# Substitutions in a minibinder against a zinc- or iron-chelating domain-containing protein

Target, a zinc- or iron-chelating domain-containing protein from Xanthomonadales (possibly a single domain of it): MLHPCLRCGACCATYRVAFHWLETDTAGGITPAALTEHLDPHRVAMHGTNAYEPRCKSLVGEVGVAAHCGVYAVRPSPCHELQPAWENGQPSPQCDKARIRHGMQPLTPADFL

Starting binder, 87 residues: SKLRRLQREYRKLKRLLKTVKRYKKEYVAKVRNNPFDELEEMVRKGLKTKEGDIEAYKRYSNVMIKETKKQIKETAREIKKVKKALS

In silico complex, binder last:
């Protein structure tokens, strides 16, 4: 079974993805600054995530049908730190909230079998 | 309401461009006073941002200025397309 997050994309269309400018390639980090917009003196946000209806511009596809991060290898730390619910046996209220916002049910442990 | 969303995005981007330019000029003291927990994160990731933080911040700022200008132009083109489609 394909990993649920390869079809989901809810988090990428729910949360502001803000991180320190030092994580960008301008300071030796992995995330291209060109994929970000200025947030405040210390931080950037992934383009599209700092809006009333957030959607990361690097998200490819339709949320809940077939969506994936088009820049997966260079994701900033917030994207690495948000874990899918139950992937490692732990709940994730942030994953659940994002899925519910986009009309999906929370993931369950069975979704990984 | 696509037109209104694009017009809000355009105004936001114009504001962000002004902010990035301002902070590029004025941020020397703030970069030098960066919190130690953020510095620890940089060192843990292997980033070299000691006395060079000011120059690194200027390079970062120049990239952000360039990309914000691109986004402004792209948003303006989309606004034009939407207006033409409504006429």
């Amino acid at each position: 079974m394909l990993h649920p997050c390869l079809r989901c994309g809810a988090c990428c269309a729910t949360y502001r993805v803000a991180f320190h400018w030092l994580e960008t390639d301008t300071a030796g980090g992995i995330t291209p600054a060109a994929l970000t917009e200025h947030l405040d003196p210390h931080r950037v946000a992934m383009h599209g995530t700092n809006a009333y209806e957030p959607r990361c511009k690097s998200l490819v596809g339709e949320v809940g049908v077939a969506a994936h991060c088009g820049v997966y290898a260079v994701r900033p730390s917030p994207c690495h730190e948000l874990q899918p619910a139950w992937e490692n046996g732990q709940p994730s209220p942030q994953c659940d909230k994002a899925r519910i916002r986009h009309g999906m049910q929370p993931l369950t442990p069975a979704d990984f079998l | 309401s696509k037109l209104r969303r694009l017009q809000r995005e355009y105004r936001k981007l114009k504001r962000l461009l002004k902010t990035v330019k301002r902070y590029k000029k004025e941020y020397v003291a703030k970069v030098r006073n960066n919190p130690f927990d953020e510095l620890e994160e940089m060192v843990r990731k292997g980033l070299k941002t000691k006395e060079g933080d000011i120059e690194a911040y200027k390079r970062y700022s120049n990239v952000m200025i360039k990309e914000t200008k691109k986004q402004i132009k792209e948003t303006a083109r989309e606004i034009k397309k939407v207006k033409k489609a409504l006429s």

The target site combines a hydrophobic patch at W21 and L22, a helical stretch at A33 and A34, and strand residues T36, E37, H38 and V44, with P41 and H47 in loops. The binder meets it mainly through helices 1 and 3. Below, residues belong to the binder unless marked as the target's.

All structures and binding outcomes here are predictions from modelled interfaces, not measurements. Each variant is built on and compared with the running best, initially the starting binder.

## Y27R+Y57W

Predicted binding is greatly reduced by Y27R+Y57W. Y27 in helix 1 only grazes target H42, while Y57 in helix 3 lies against target W21 and P41 and hydrogen-bonds to the latter's backbone. The variant cannot be placed reliably. Tryptophan may be too bulky here, but neither substitution is tested alone.

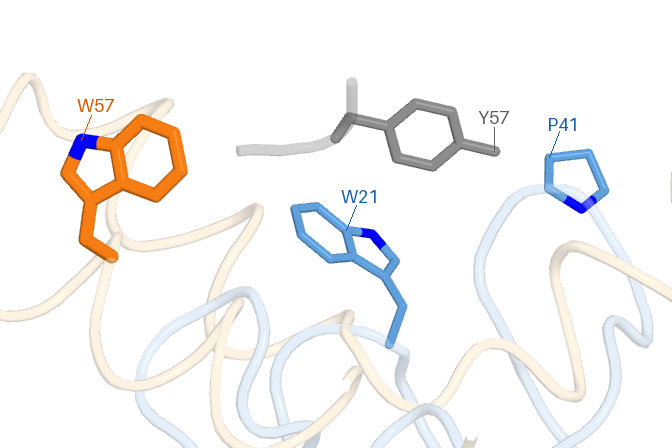
Y57W overlaid on the earlier pose near target W21 and P41, with the old side chain gray, the new one orange and target residues blue. These views use one predicted model apiece and draw its polar contacts as dashes; the text goes by what most predictions agree on, which may be fewer bonds.

## Y27L+K30T

With Y27L+K30T, predicted affinity decreases. Both original helix 1 residues merely brush target H42, and the variant's pose is uncertain, so the contacts do not explain the loss.

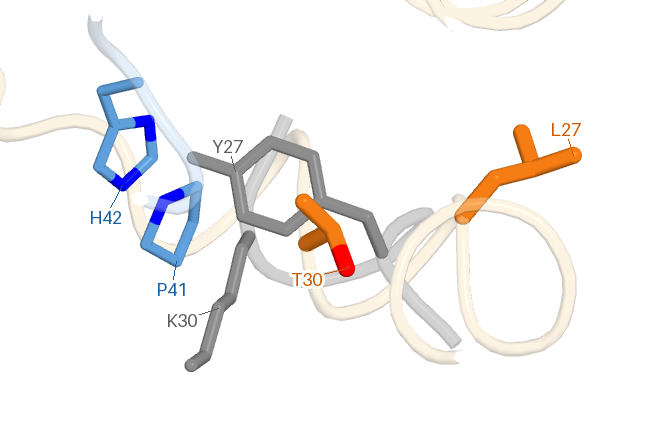
Y27L+K30T beside target P41 and H42.

## Y60L

Y60L makes the modelled interface deteriorate sharply. From helix 3, Y60 rests on target W21 and V44 and hydrogen-bonds to target H38. Leucine yields no dependable pose. It remains hydrophobic but lacks the ring and hydroxyl, suggesting that one or both matter here.

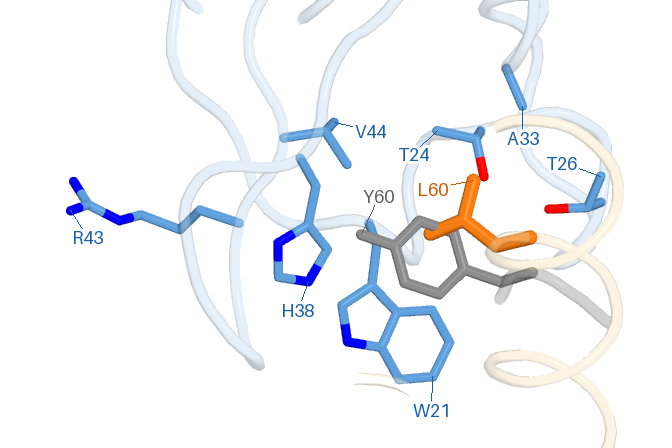
Y60L among target residues including W21, H38 and V44.

## Y23E+Q71E

Predicted binding is reduced with Y23E+Q71E. Y23 in helix 1 covers target H38 and P41, and Q71 in helix 3 meets target H47. The new contacts are uncertain. Added negative charge may be unwelcome around target E37 and D40, though either substitution could be responsible.

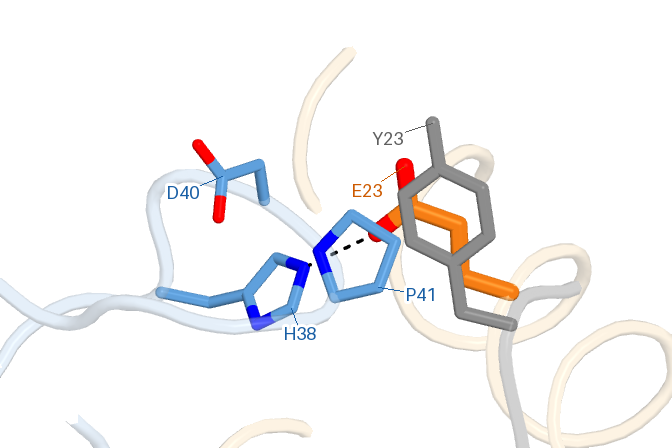
Y23E near target H38, D40 and P41.

## Y23N+Y57I

For Y23N+Y57I, predicted affinity decreases steeply. The pair removes two rings that touch target P41, along with the hydrogen bond to its backbone, and no convincing pose emerges. Losing both may leave this loop poorly supported.

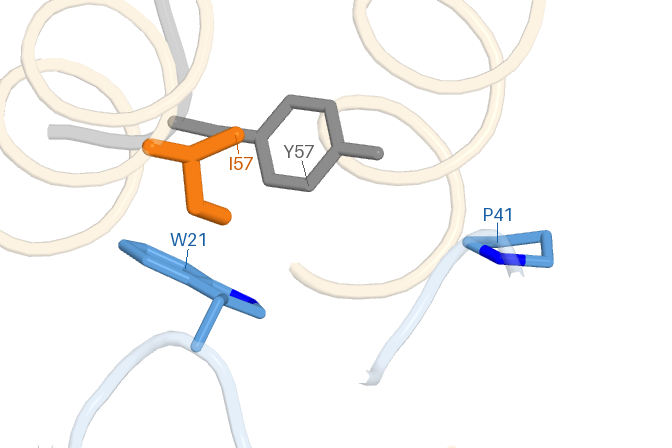
Y57I overlaid on the earlier pose, with target W21 and P41.

## Y57F+M64E

The modelled interface deteriorates severely under Y57F+M64E. Phenylalanine keeps the ring at 57 but drops the hydroxyl. M64 in helix 3 spreads across target A33, T36, E37, H38 and V44, so glutamate could bury a charge beside an acidic residue. This is an inference, since the substitutions come together and the pose is unresolved.

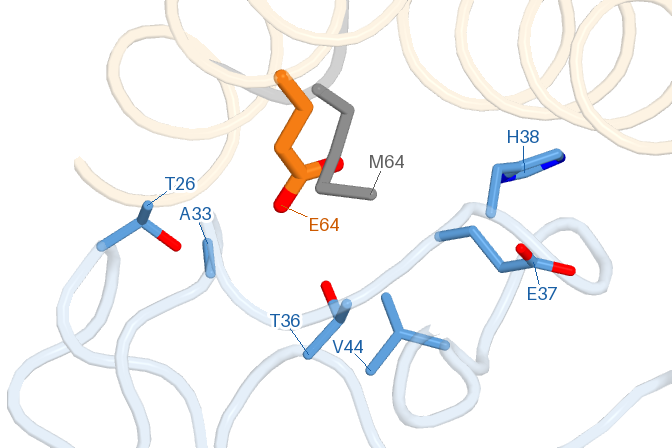
M64E overlaid on the earlier pose near target A33, T36, E37, H38 and V44.

## K12R+Q71R

Predicted binding is improved by K12R+Q71R, which becomes the running best. In helix 1, R12 keeps lysine's salt bridge to target E37 but loses its hydrogen bond to the target N50 backbone. R71 still lies against target H47 and adds hydrogen bonds to the backbone of target A34 and T36. Arginine's reach and multiple donors suit backbone carbonyls, a plausible source of the gain, although the pair is tested together.

The pose also shifts. E9 moves away from the like charge of target E37, while L47 leaves target L22 and M64 leaves target V44.

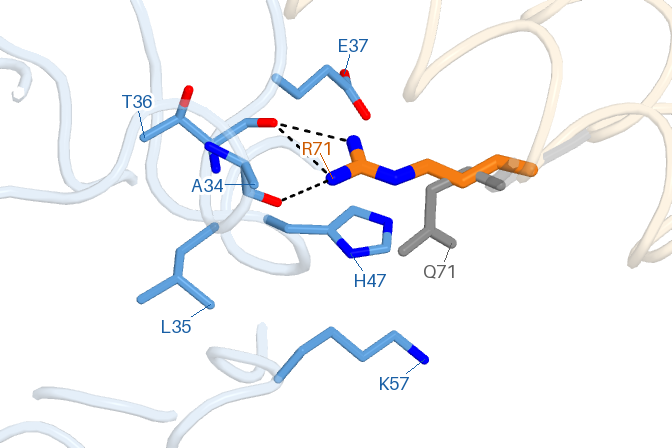
Q71R with target residues including A34, T36 and H47.

## Y23L+Y57I

Y23L+Y57I greatly reduces predicted binding. In the running best, Y23 contacts target H38, D40 and P41, and Y57 spans target W21 and P41. The variant has no trustworthy placement. Branched hydrophobic side chains apparently cannot replace both tyrosines at once.

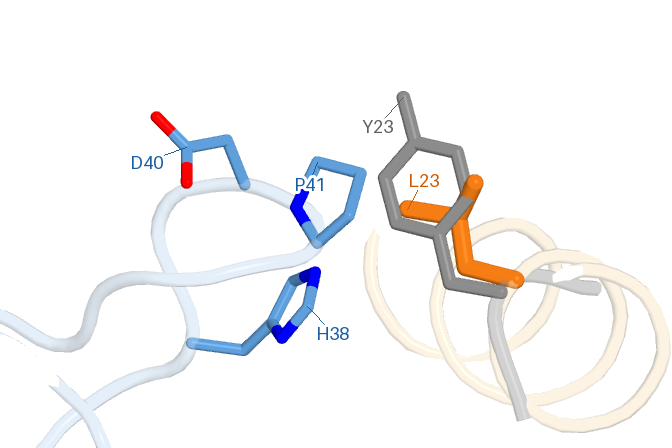
Y23L overlaid on the earlier pose beside target H38, D40 and P41.

## D53I+Y57F

Predicted affinity increases with D53I+Y57F, and both substitutions are carried forward. D53 in helix 3 hardly reaches target W21, whereas I53 settles against it. F57 retains target W21 but gives up the packing and hydrogen bond at target P41. Y27 also gains contact with target W21, so a more hydrophobic surround for that indole may outweigh both those losses and the return of E9 toward target E37.

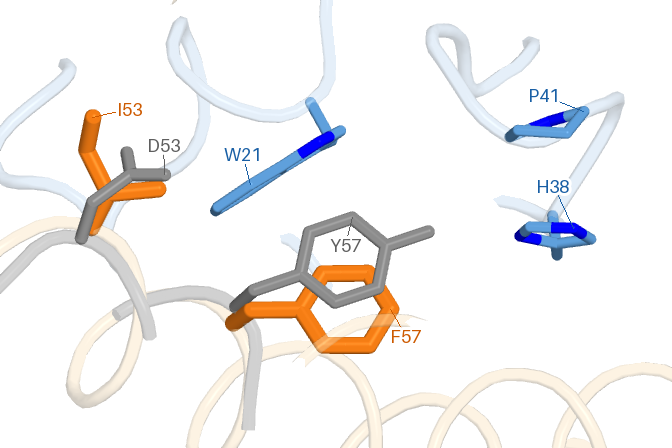
D53I+Y57F with target W21, H38 and P41.

## M64V

The modelled interface deteriorates with M64V. Methionine reaches target A33, T36, E37 and H38, but valine retains only the histidine, and Y27 loses target W21. The short, branched side chain seems unable to span this surface.

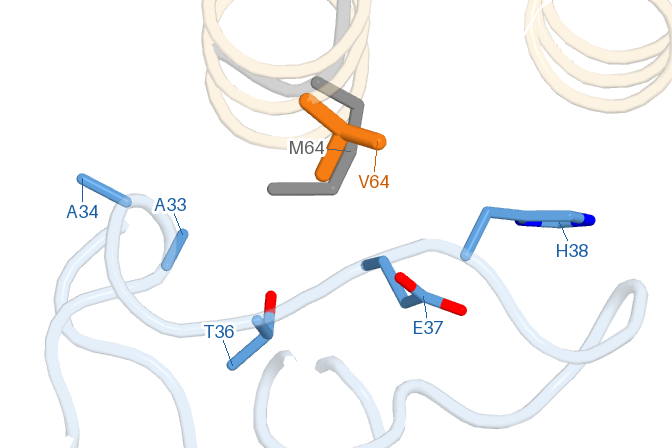
M64V facing target A33, T36, E37 and H38.

## R71A

R71A decreases predicted affinity. Alanine makes no lasting target contact, forfeiting the backbone hydrogen bonds to target A34 and T36 and the packing against target H47. Elsewhere, L16 loses target E37 and I53 loses target W21. This single substitution supports a contribution from R71 itself.

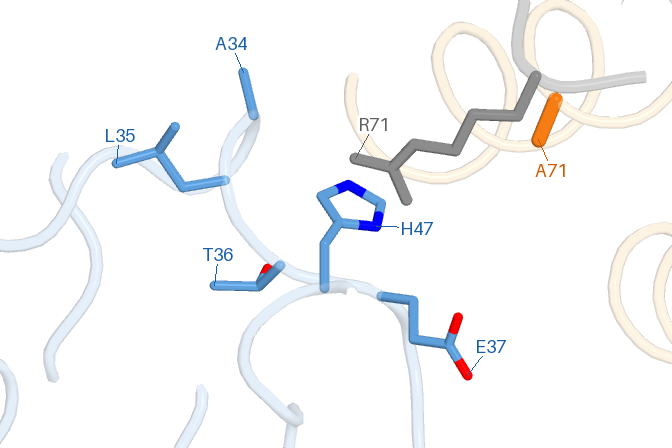
R71A near target A34, T36 and H47.

## I53A+R71P

With I53A+R71P, predicted binding is strongly reduced. A53 only skims target W21, and P71 holds none of arginine's contacts. Proline may also distort helix 3 because it lacks a backbone hydrogen-bond donor. M42 in helix 2 gains target W21 and E9 moves away from target E37, but these changes do not compensate.

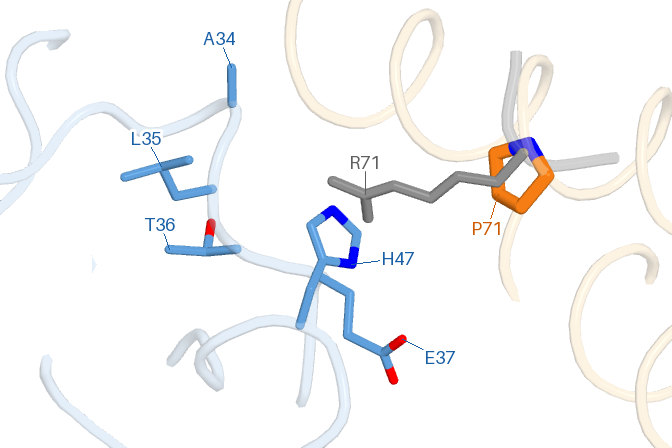
R71P beside target A34, T36 and H47.

## Y23D

The modelled interface improves with Y23D, the new running best. Aspartate preserves tyrosine's packing against target H38 and P41 and adds a hydrogen bond to the histidine. Its short carboxylate appears well placed for this, so the position does not need a ring in this background.

Surrounding changes may contribute. K45 gains target L22, F57 gains target P41 and Y60 now leans on target H38. E9 leaves target E37, although I53 loses target W21.

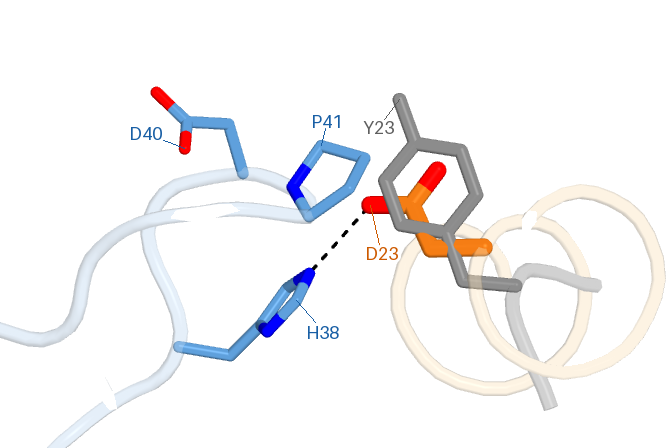
Y23D with target H38, D40 and P41.

## Y27Q+F57I

Predicted binding is essentially unchanged by Y27Q+F57I, so the running best stays. I57 keeps target W21 but loses target P41, while position 27 switches from the tryptophan to that proline. K45 loses target L22. The exchange at the proline may be compensatory. The earlier I57 variants differ in background and also replace Y23, so their losses cannot be assigned to isoleucine alone.

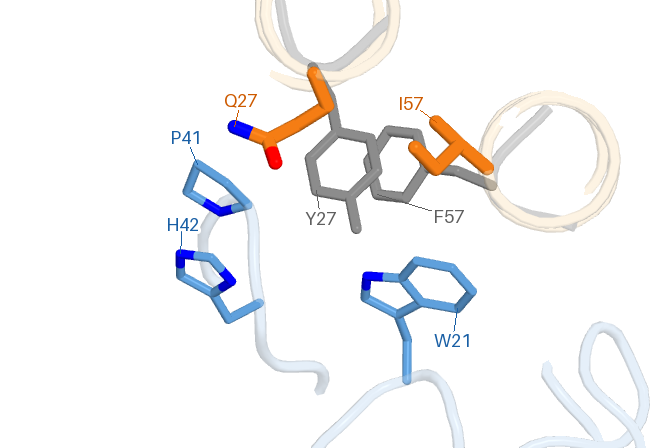
Y27Q+F57I near target W21, P41 and H42.

## A56S

A56S leaves predicted affinity about level and is not kept. Serine in helix 3 preserves alanine's contact with target W21 and adds target A27. Y27 gains target P41 as K45 loses target L22. Either small side chain seems to fit.

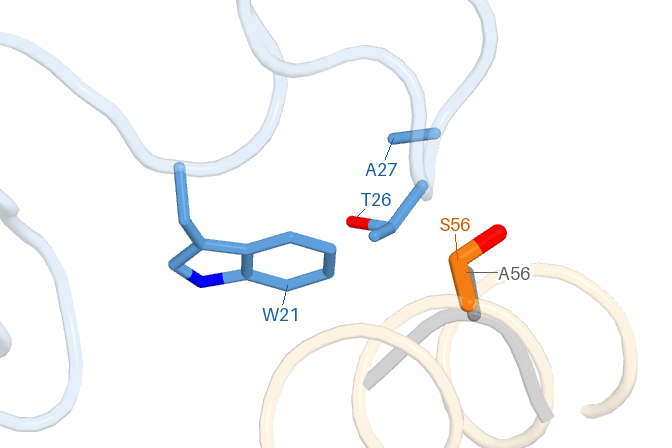
A56S with target W21, T26 and A27.

## F57W+M64L

Under F57W+M64L, predicted binding is reduced. W57 still meets target W21 and P41, and L64 keeps methionine's partners, target A33, E37 and H38. I53 regains target W21 while K45 loses target L22. These similar contacts do not explain the decline; a poorer shape fit at either position is possible.

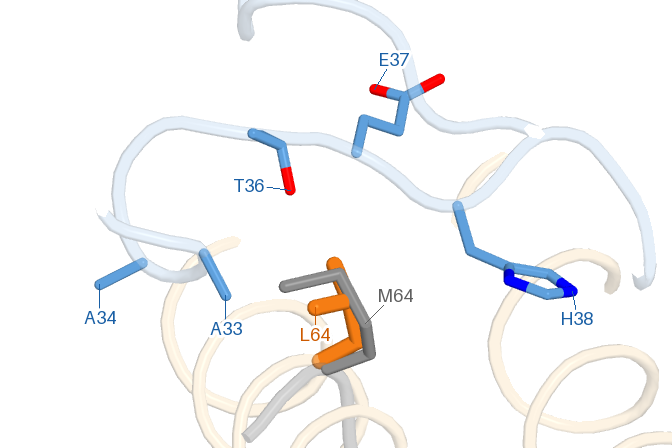
M64L facing target A33, E37 and H38.

## R59L

The modelled interface holds roughly steady with R59L, which is not carried forward. R59 in helix 3 hydrogen-bonds to the backbone of target T26, whereas leucine packs against that residue, perhaps an even trade. K45 again loses target L22.

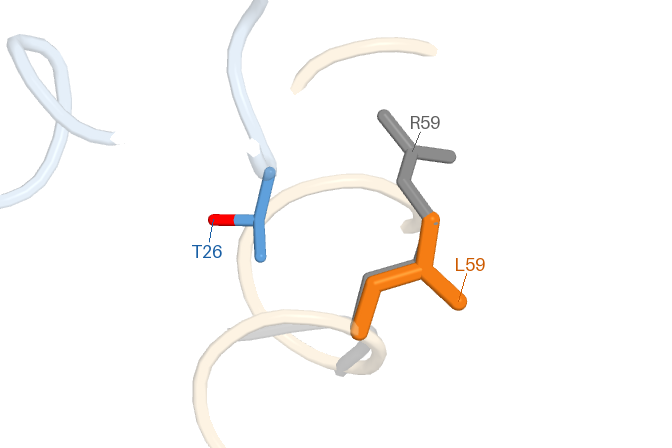
R59L beside target T26.

## K12R+Y23D+D53I+Y57F+Q71R

The best design overall combines these substitutions, and its predicted binding is greatly improved over the start, with a confidently modelled interface.

Final sequence: SKLRRLQREYRRLKRLLKTVKRDKKEYVAKVRNNPFDELEEMVRKGLKTKEGIIEAFKRYSNVMIKETKKRIKETAREIKKVKKALS

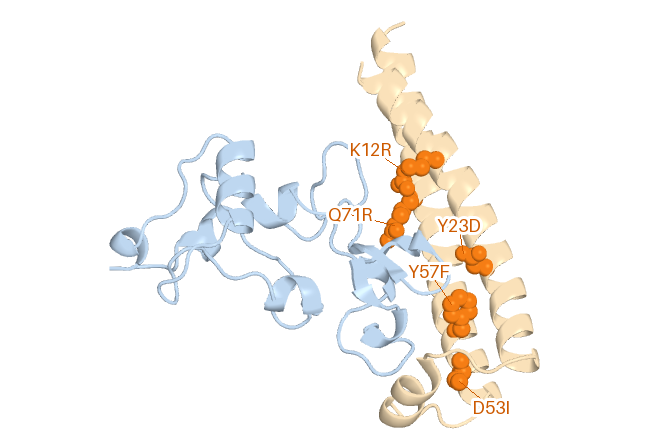
The final complex, with the target pale blue, the binder pale orange and side chains that differ from the start as orange spheres.

## What the target wants from a binder

The predictions favor hydrophobic cover for target W21, supplied by Y27, M42, A56, F57 and Y60. Position 60 is best served by tyrosine, which also hydrogen-bonds to target H38, and position 64 by a long, flexible methionine. I53 arrives with F57 in a favorable pair, but its own contact does not persist.

Around this core, the predictions favor well-placed polar groups: aspartate at 23 for target H38, arginine at 71 for the backbone of target A34 and T36, and a positive residue at 12 for target E37. Serine at 56, leucine at 59 and the Q27/I57 pair are tolerated.

They disfavor leucine at 60 and shortening the side chains at 64 or 71. On the less direct evidence of paired substitutions, they also argue against tryptophan at 57, glutamate at 64 or 71, and proline at 71 within helix 3.